The target is 3-oxoacyl-ACP synthase from a Cryomorphaceae bacterium.

Target sequence: MEGFKKEVVQLLQNTIDMRRGELEAEVQQLKEALLSDTKSTAGDKYETGRAMTHLELEKLSGRLNQIIQQQQTLKRIDFSSPSVNIRMGSLVKTNKGYYLIAIAFGSLSIMDKDCFVLSPASPLGNLLLGKQSGNQLQLNNETIQIEDTY

Starting minibinder sequence: SNNPFKNAFMLMKRGPPVDFDVDGNVLSPMVSKDKYIITYKGKELEFSSEEEFKEKLKELLEDYYPDFEINIKI

The two are predicted to dock like this:
Amino acid sequence: MEGFKKEVVQLLQNTIDMRRGELEAEVQQLKEALLSDTKSTAGDKYETGRAMTHLELEKLSGRLNQIIQQQQTLKRIDFSSPSVNIRMGSLVKTNKGYYLIAIAFGSLSIMDKDCFVLSPASPLGNLLLGKQSGNQLQLNNETIQIEDTY
Amino acid sequence: SNNPFKNAFMLMKRGPPVDFDVDGNVLSPMVSKDKYIITYKGKELEFSSEEEFKEKLKELLEDYYPDFEINIKI
């Protein structure tokens, strides 16, 4: 399980880093397009294109800010130190699957296993905090049995 | 979009919610026996159709996760 946890954390970090790089490139490309466009005036079609580019830039900038915040959150988490009580950075094995307490980032598949990445601010993430192996909890009429923590 | 792993999020049937970060808010879709639930910004939306659930989920995710597919594991 230590190898699995390391691979999950590495995959998550690499995915976030890659997404940030891609978004930074797209944002830069749109900024350059807007600078080039300021020297030209054209009909409604050209003005509509500039408006759409500004909207897209604002959307991508929001996504970039989100991914930067996620990256910074990951950097502050201690994934290496064991803890009996579930905390930020714990990997949790349950009867419903593996859960990494870090950021809200869907699921990852590695080493033929699925791992779900949860925020402690989410319903399940919040309920898991402070629990330990052998505990159980209820969420939406589902019983979740905590089998191990790493 | 060369990802060594699939660009897909998996939802397990009759599993707990899976979390996404959408505009700084947690979006938590969940699949149960007879219904599909999306929790987002303190609101709960319920669907009895997988098609309607996937369409709504795609709508909510597409601005932040445009390259990801959503698969429901039976």

All structures and binding effects described here are computational predictions, not measurements.

## Ser48 to Asp, Glu62 to Lys

Modelled with the target, the variant changing serine 48 to aspartate and glutamate 62 to lysine appears to be a stronger binder. Neither loop position 48 nor helix position 62 touches the target consistently, before or after. Elsewhere, binder Phe5 gains packing against target Phe105, while binder Asp63 loses packing with target Lys59 and a backbone hydrogen bond to target Arg63. The benefit seems indirect and cannot be assigned to either substitution. Both enter the baseline, the best design so far.

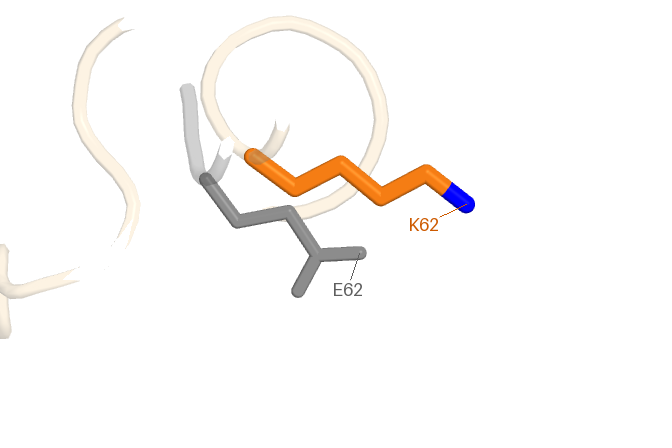
Glutamate 62 to lysine, with the old side chain gray and the new one orange; target residues, blue in close-ups, are too distant to appear. Throughout, dashed lines are the polar contacts of just the one model drawn; only those that persist from model to model count as bonds in the text.

## Phe5 to His

Changing phenylalanine 5 to histidine is predicted to impair binding. This loop residue keeps its contact with target Thr15 but trades target Phe105 for Arg19. The smaller, more polar histidine ring is probably a poorer partner for that aromatic surface. Phe5 stays.

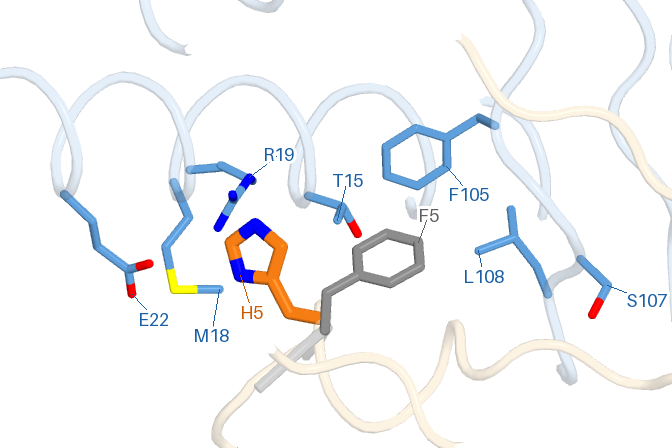
Phenylalanine 5 to histidine, near target Thr15, Arg19 and Phe105.

## Met30 to Glu

With methionine 30 changed to glutamate, the binder is expected to bind much less tightly. Met30 extends from a strand to rest against target Leu139, Asn140 and Glu142, whereas the variant cannot be placed reliably on the target. A carboxylate likely suits neither the nonpolar leucine nor the acidic glutamate there.

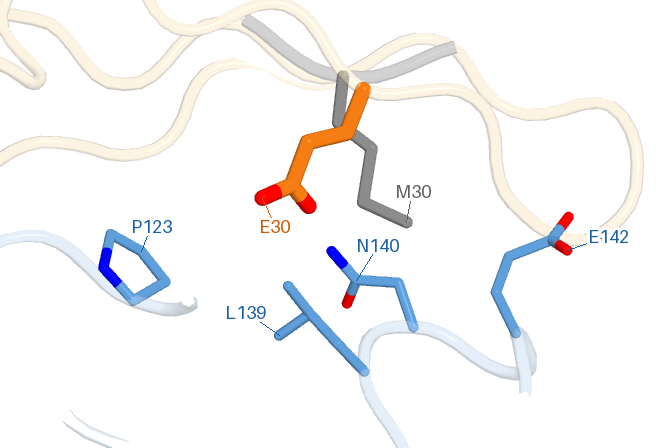
Methionine 30 to glutamate, overlaid on the baseline pose near target Leu139, Asn140 and Glu142.

## Lys33 to Arg, Ile37 to Leu

Should the binder carry lysine 33 to arginine and isoleucine 37 to leucine, its predicted affinity falls sharply. In the baseline, loop residue Lys33 grazes target Glu142, and strand residue Ile37 sits against target Asn140. Both substitutions are conservative, yet no convincing complex emerges. Side-chain shape may matter, but the pair's effects cannot be separated, and neither is kept.

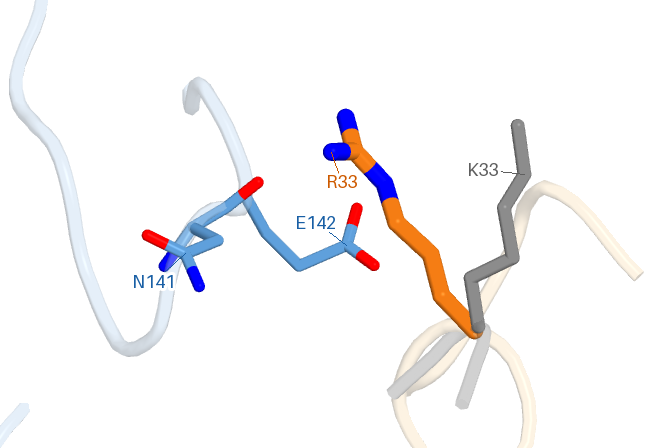
Lysine 33 to arginine, overlaid on the baseline pose near target Asn141 and Glu142.

## Phe20 to Leu, Glu44 to Asp

The variant combining phenylalanine 20 to leucine with glutamate 44 to aspartate is modelled as a far weaker binder. Both are strand positions: binder Phe20 lies against target Gly106, and binder Glu44 only brushes target Asn140. The variant's placement is uncertain. A flat ring may cover the exposed glycine backbone better than leucine can, though the shortened acid could also contribute.

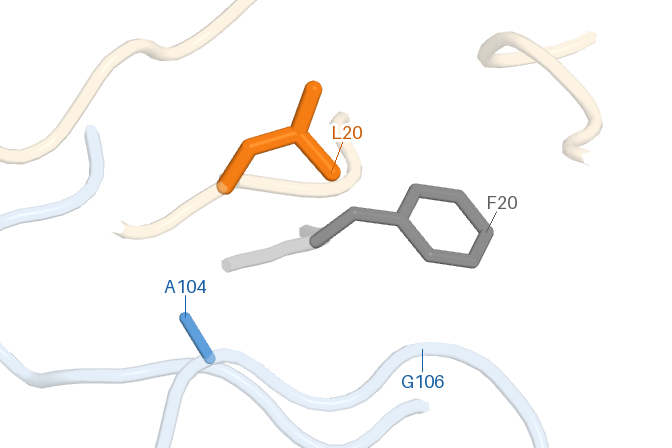
Phenylalanine 20 to leucine, beside target Ala104 and Gly106.

## Pro4 to Gln

Introduced into this baseline, proline 4 to glutamine weakens predicted binding. Pro4, in the N-terminal loop, leans on target Thr15, while glutamine finds no lasting partner. Binder Asp63 regains contacts with target Lys59 and Arg63, but in this setting they apparently do not make up for the loss.

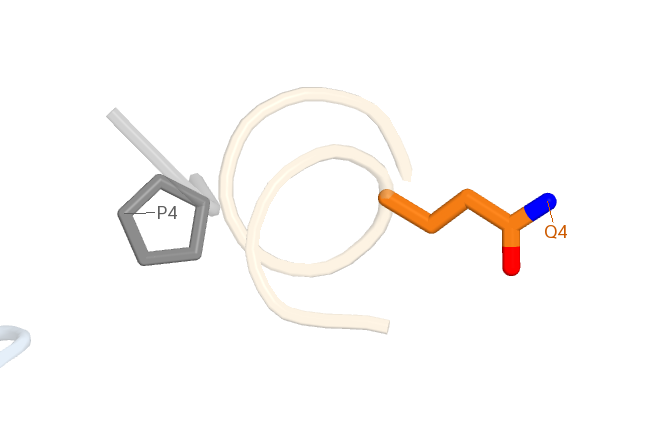
Proline 4 to glutamine, with the old binder overlaid on the new pose and no target residue in range.

## Met30 to Ser

With methionine 30 changed to serine, much weaker binding is expected. No dependable pose replaces the one in which methionine meets target Leu139, Asn140 and Glu142. Since neutral serine fares badly too, charge alone is unlikely to explain this position's sensitivity. Both serine and glutamate lack methionine's long nonpolar reach.

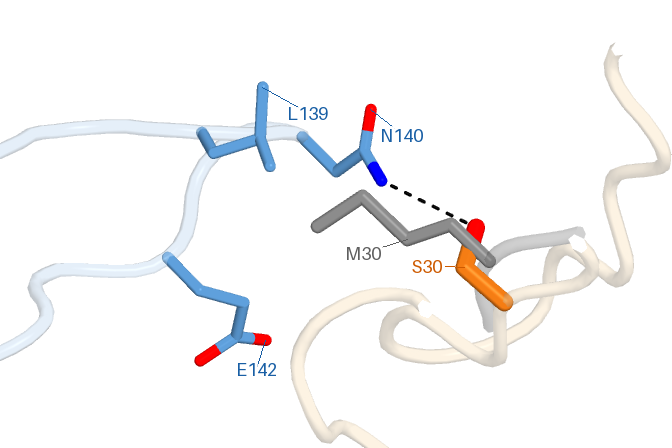
Methionine 30 to serine, near target Leu139, Asn140 and Glu142.

## Lys13 to Ala

If lysine 13 is changed to alanine, computed affinity falls. This loop lysine has no persistent target partner, yet the variant's binding position becomes uncertain. The contacts do not explain the result.

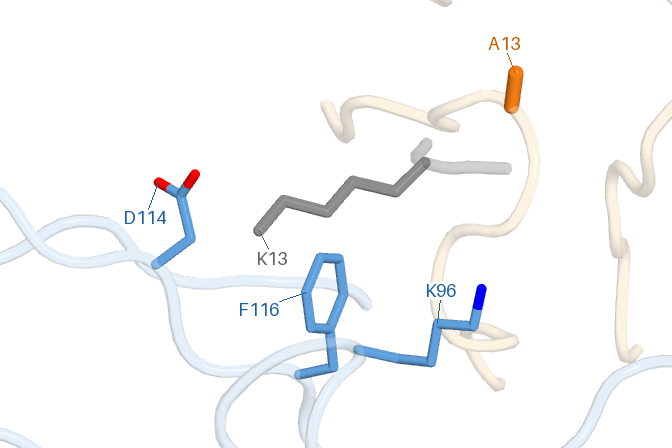
Lysine 13 to alanine, overlaid on the baseline pose near target Lys96, Asp114 and Phe116.

## Asp19 to His

In the model, the aspartate 19 to histidine variant looks far weaker. Binder Asp19 pairs its strand backbone with target Phe105 and Gly106, nestles against target Ala104 and Leu118, and hydrogen bonds to target Ser122 and the Ser119 backbone. Histidine yields no reliable complex. Its ring is probably too bulky for a site that suits a compact hydrogen bond acceptor.

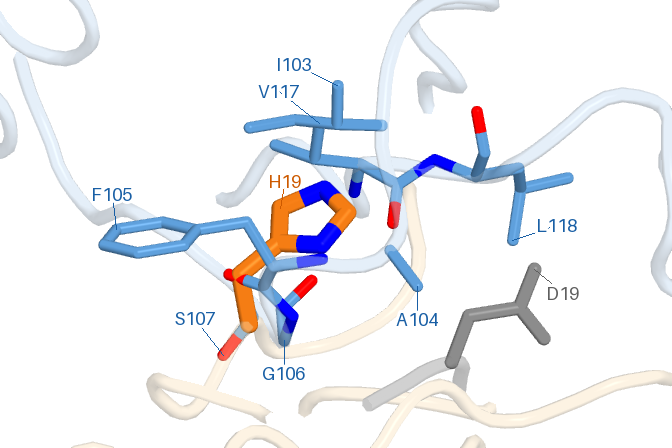
Aspartate 19 to histidine, overlaid on the baseline pose near target Ala104, Phe105, Gly106 and Leu118.

## Pro29 to Ala

Introducing proline 29 to alanine improves predicted binding. Neither residue makes a sustained target contact, although binder Asp63 recovers its backbone hydrogen bond to target Arg63. Proline lacks a backbone NH and often distorts strands, so alanine may help the strand bearing binder Met30 settle. Ala29 joins the baseline.

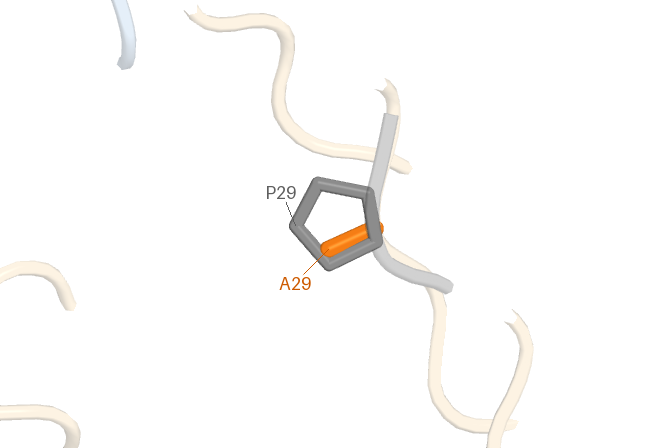
Proline 29 to alanine, with no target residue near enough to show.

## Asp19 to Ile

With aspartate 19 changed to isoleucine, the binder is expected to hold on far less tightly. Again, there is no trustworthy pose. A branched hydrocarbon cannot reproduce aspartate's hydrogen bonds to target Ser122 and the Ser119 backbone, suggesting that this site needs more than packing.

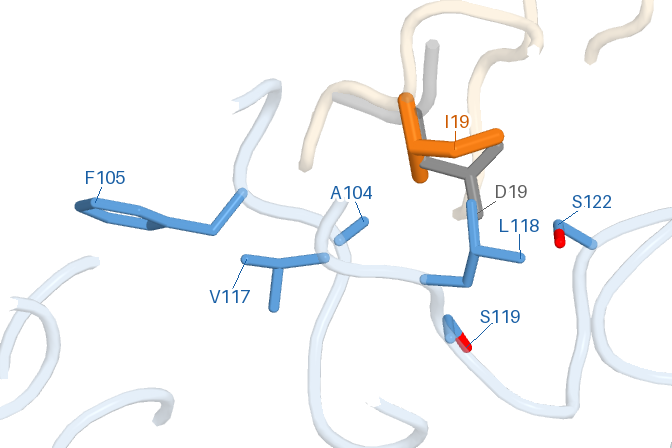
Aspartate 19 to isoleucine, overlaid on the baseline pose near target Leu118, Ser119 and Ser122.

## Pro4 to Gln, alongside Ala29

Should the current baseline carry proline 4 to glutamine, its predicted affinity rises. Here Pro4 touches target Arg19, whereas Gln4 forms a backbone-to-backbone hydrogen bond with target Ser109. Binder Asn3 gains contacts with target Ile110 and Met111, and binder Phe5 with target Leu11, while binder Asp63 and Pro66 lose contacts with target Arg63.

Glutamine's less constrained backbone may allow this rearrangement. The same substitution was unfavorable before Ala29, so its effect seems to depend on the rest of the binder. Gln4 is carried forward.

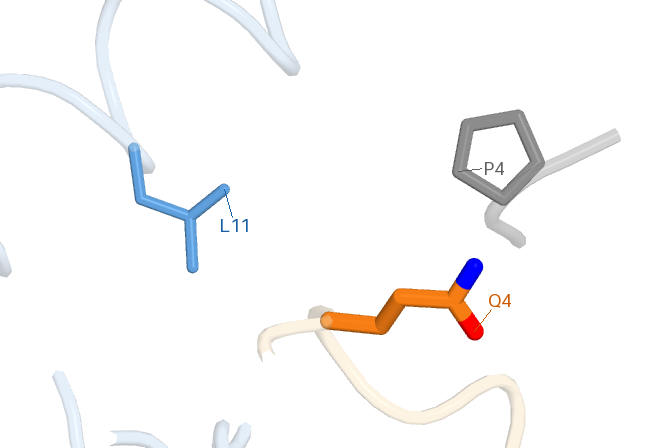
Proline 4 to glutamine near target Leu11, with the old binder overlaid on the new pose.

## Lys33 to Glu, Asp63 to Gly

The variant with lysine 33 to glutamate and aspartate 63 to glycine, both in loops, is modelled as much weaker. Position 33 loses its backbone hydrogen bond to target Glu142. Position 63, previously skimming target Lys59 and Arg63, gains one to target Arg19. The binder shifts, and its Asn3 and Gln4 lose their new contacts. Repulsion from target Glu142 or glycine's flexibility could be responsible.

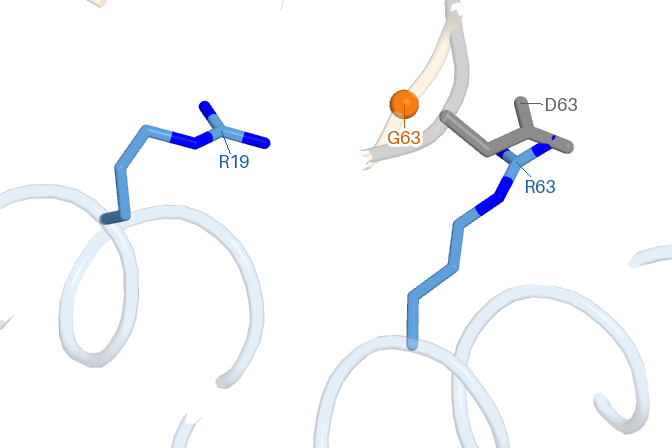
Aspartate 63 to glycine near target Arg19 and Arg63, with the old binder overlaid on the new pose.

## Lys6 to Ser

Changing lysine 6 to serine impairs binding in the prediction. The loop keeps its backbone hydrogen bond with target Ser107, but short, neutral serine cannot maintain the salt bridge to target Asp114. That is the likely cost, along with lost contacts from binder Phe20 and Tyr65 to target Phe105 and Gln66, respectively.

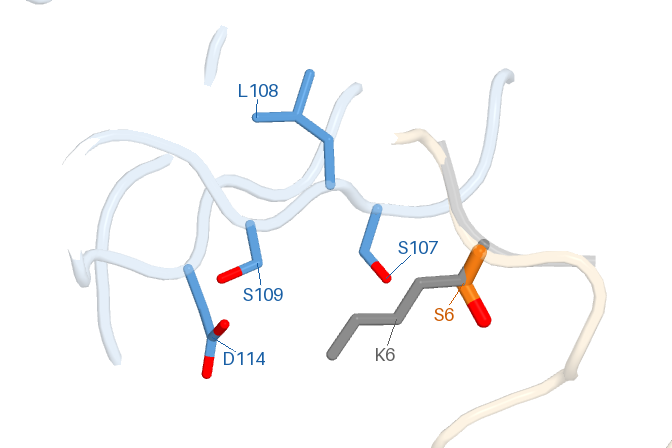
Lysine 6 to serine, near target Ser107 and Asp114.

## Val18 to Leu

With valine 18 changed to leucine, the binder is expected to bind more tightly. Both side chains reach from the strand to target Gly106 and Phe116, and the longer leucine may fill this nonpolar patch better. Binder Asp21 gains a hydrogen bond to target Gln70, and binder Val26 meets target Ser119, although binder Asn3 and Gln4 lose their hold on target residues 109 to 111. Leu18 enters the baseline.

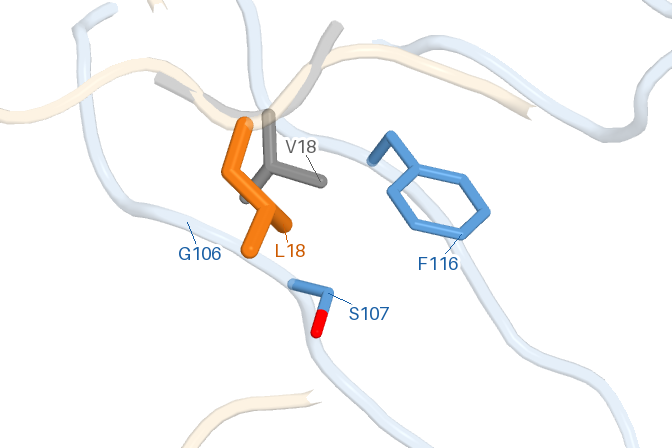
Valine 18 to leucine, beside target Gly106, Ser107 and Phe116.

## Asn2 to Leu, Lys43 to Glu

If the binder carries asparagine 2 to leucine and lysine 43 to glutamate, computed affinity drops. Neither loop position 2 nor strand position 43 engages the target steadily in either form. Binder Lys13 gains a salt bridge to target Asp114, but binder Arg14 and Asp21 lose hydrogen bonds to target Lys96 and Gln70. The effect appears indirect and could come from either substitution.

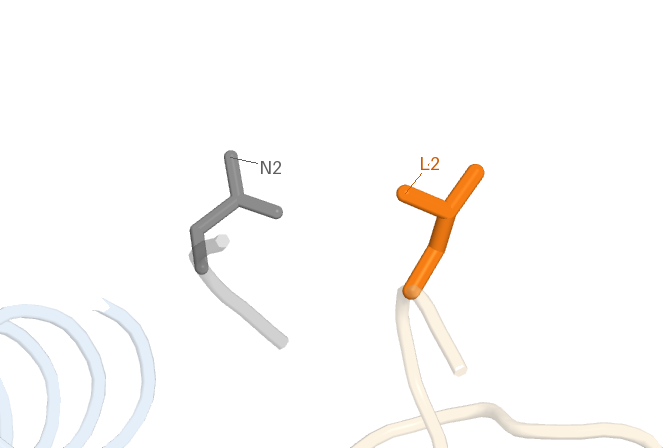
Asparagine 2 to leucine, with the old binder overlaid on the new pose and no target residue in range.

## Asp19 to Thr

Modelled in the complex, the aspartate 19 to threonine variant seems a much weaker binder. Threonine preserves backbone pairing with target Phe105 and Gly106 and touches target Ser122, but the hydrogen bonds to target Ser119 and Ser122 disappear and the binder moves. Together with histidine and isoleucine, this points to a need for the carboxylate itself.

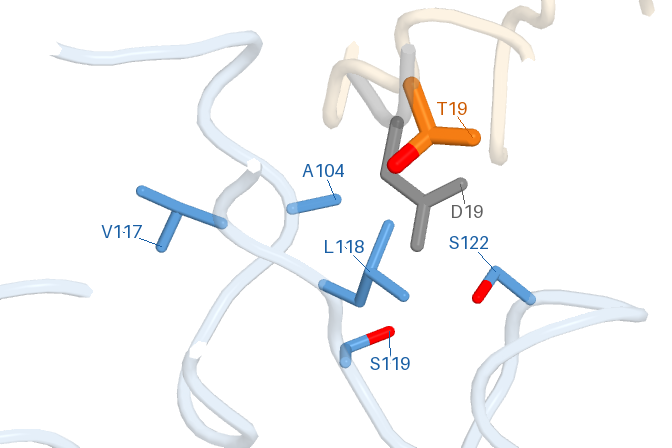
Aspartate 19 to threonine, near target Ala104, Leu118, Ser119 and Ser122.

## Tyr65 to Leu

Introducing tyrosine 65 to leucine greatly impairs predicted binding. This loop tyrosine only grazes target Gln66, and leucine has no regular partner. Elsewhere, binder Arg14 gives up target Lys96 and Glu142 for a salt bridge with target Asp114. The local contacts hardly explain so large an effect, though the ring may support the binder's own shape.

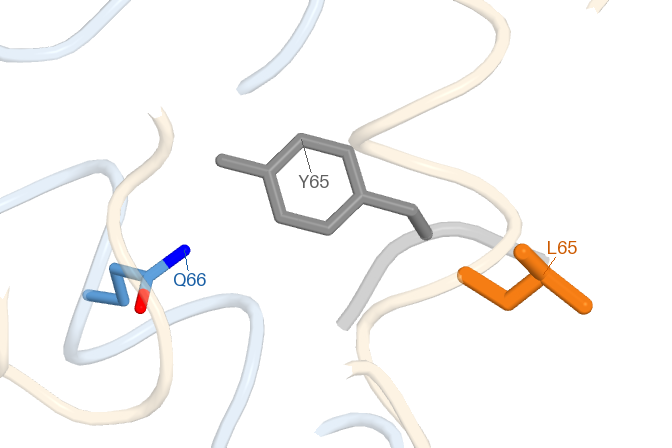
Tyrosine 65 to leucine, beside target Gln66.

## Ser1 to Gln

With serine 1 changed to glutamine, the binder is expected to bind about as tightly. Neither residue settles against the target, as is plausible for a loose chain end. The baseline keeps Ser1.

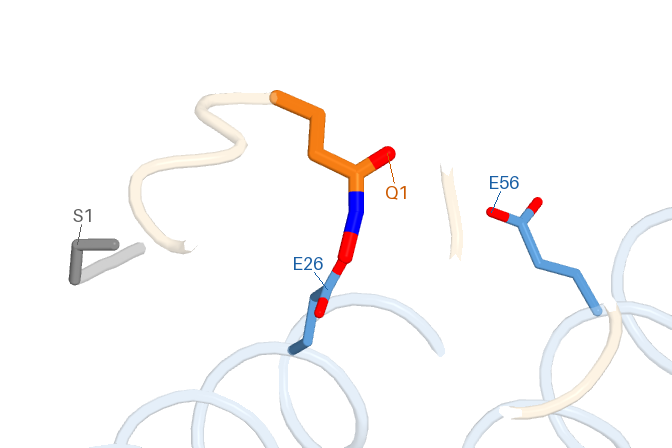
Serine 1 to glutamine near target Glu26 and Glu56, with the old binder overlaid on the new pose.

## What this target wants

The best design combines proline 4 to glutamine, valine 18 to leucine, proline 29 to alanine, serine 48 to aspartate and glutamate 62 to lysine. It is predicted to bind far better than the start, with a confidently modelled interface.

Final sequence: SNNQFKNAFMLMKRGPPLDFDVDGNVLSAMVSKDKYIITYKGKELEFDSEEEFKEKLKELLKDYYPDFEINIKI

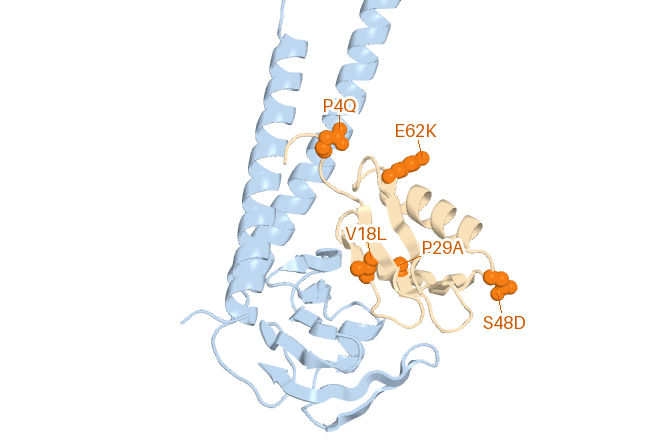
The final complex, with the target pale blue, the binder pale orange and the substituted side chains as orange spheres.

The predictions favor a binder strand paired with target Phe105 and Gly106, with aspartate at binder position 19 hydrogen bonding to target Ser119 and Ser122. They also favor nonpolar reach: leucine at binder position 18 against target Phe116, and methionine at 30 against target Leu139 and Asn140. Binder Arg14, Asp21 and Tyr64 extend the interface, though none is tested by substitution.

Elsewhere on the binder, the predictions prefer phenylalanine at 5, lysines at 6 and 13, tyrosine at 65 and alanine over proline at 29, with glutamine at 4 helping only once Ala29 is present. They argue against replacing Asp19, putting a short or acidic side chain at position 30, or assuming that a residue with little target contact is free to change.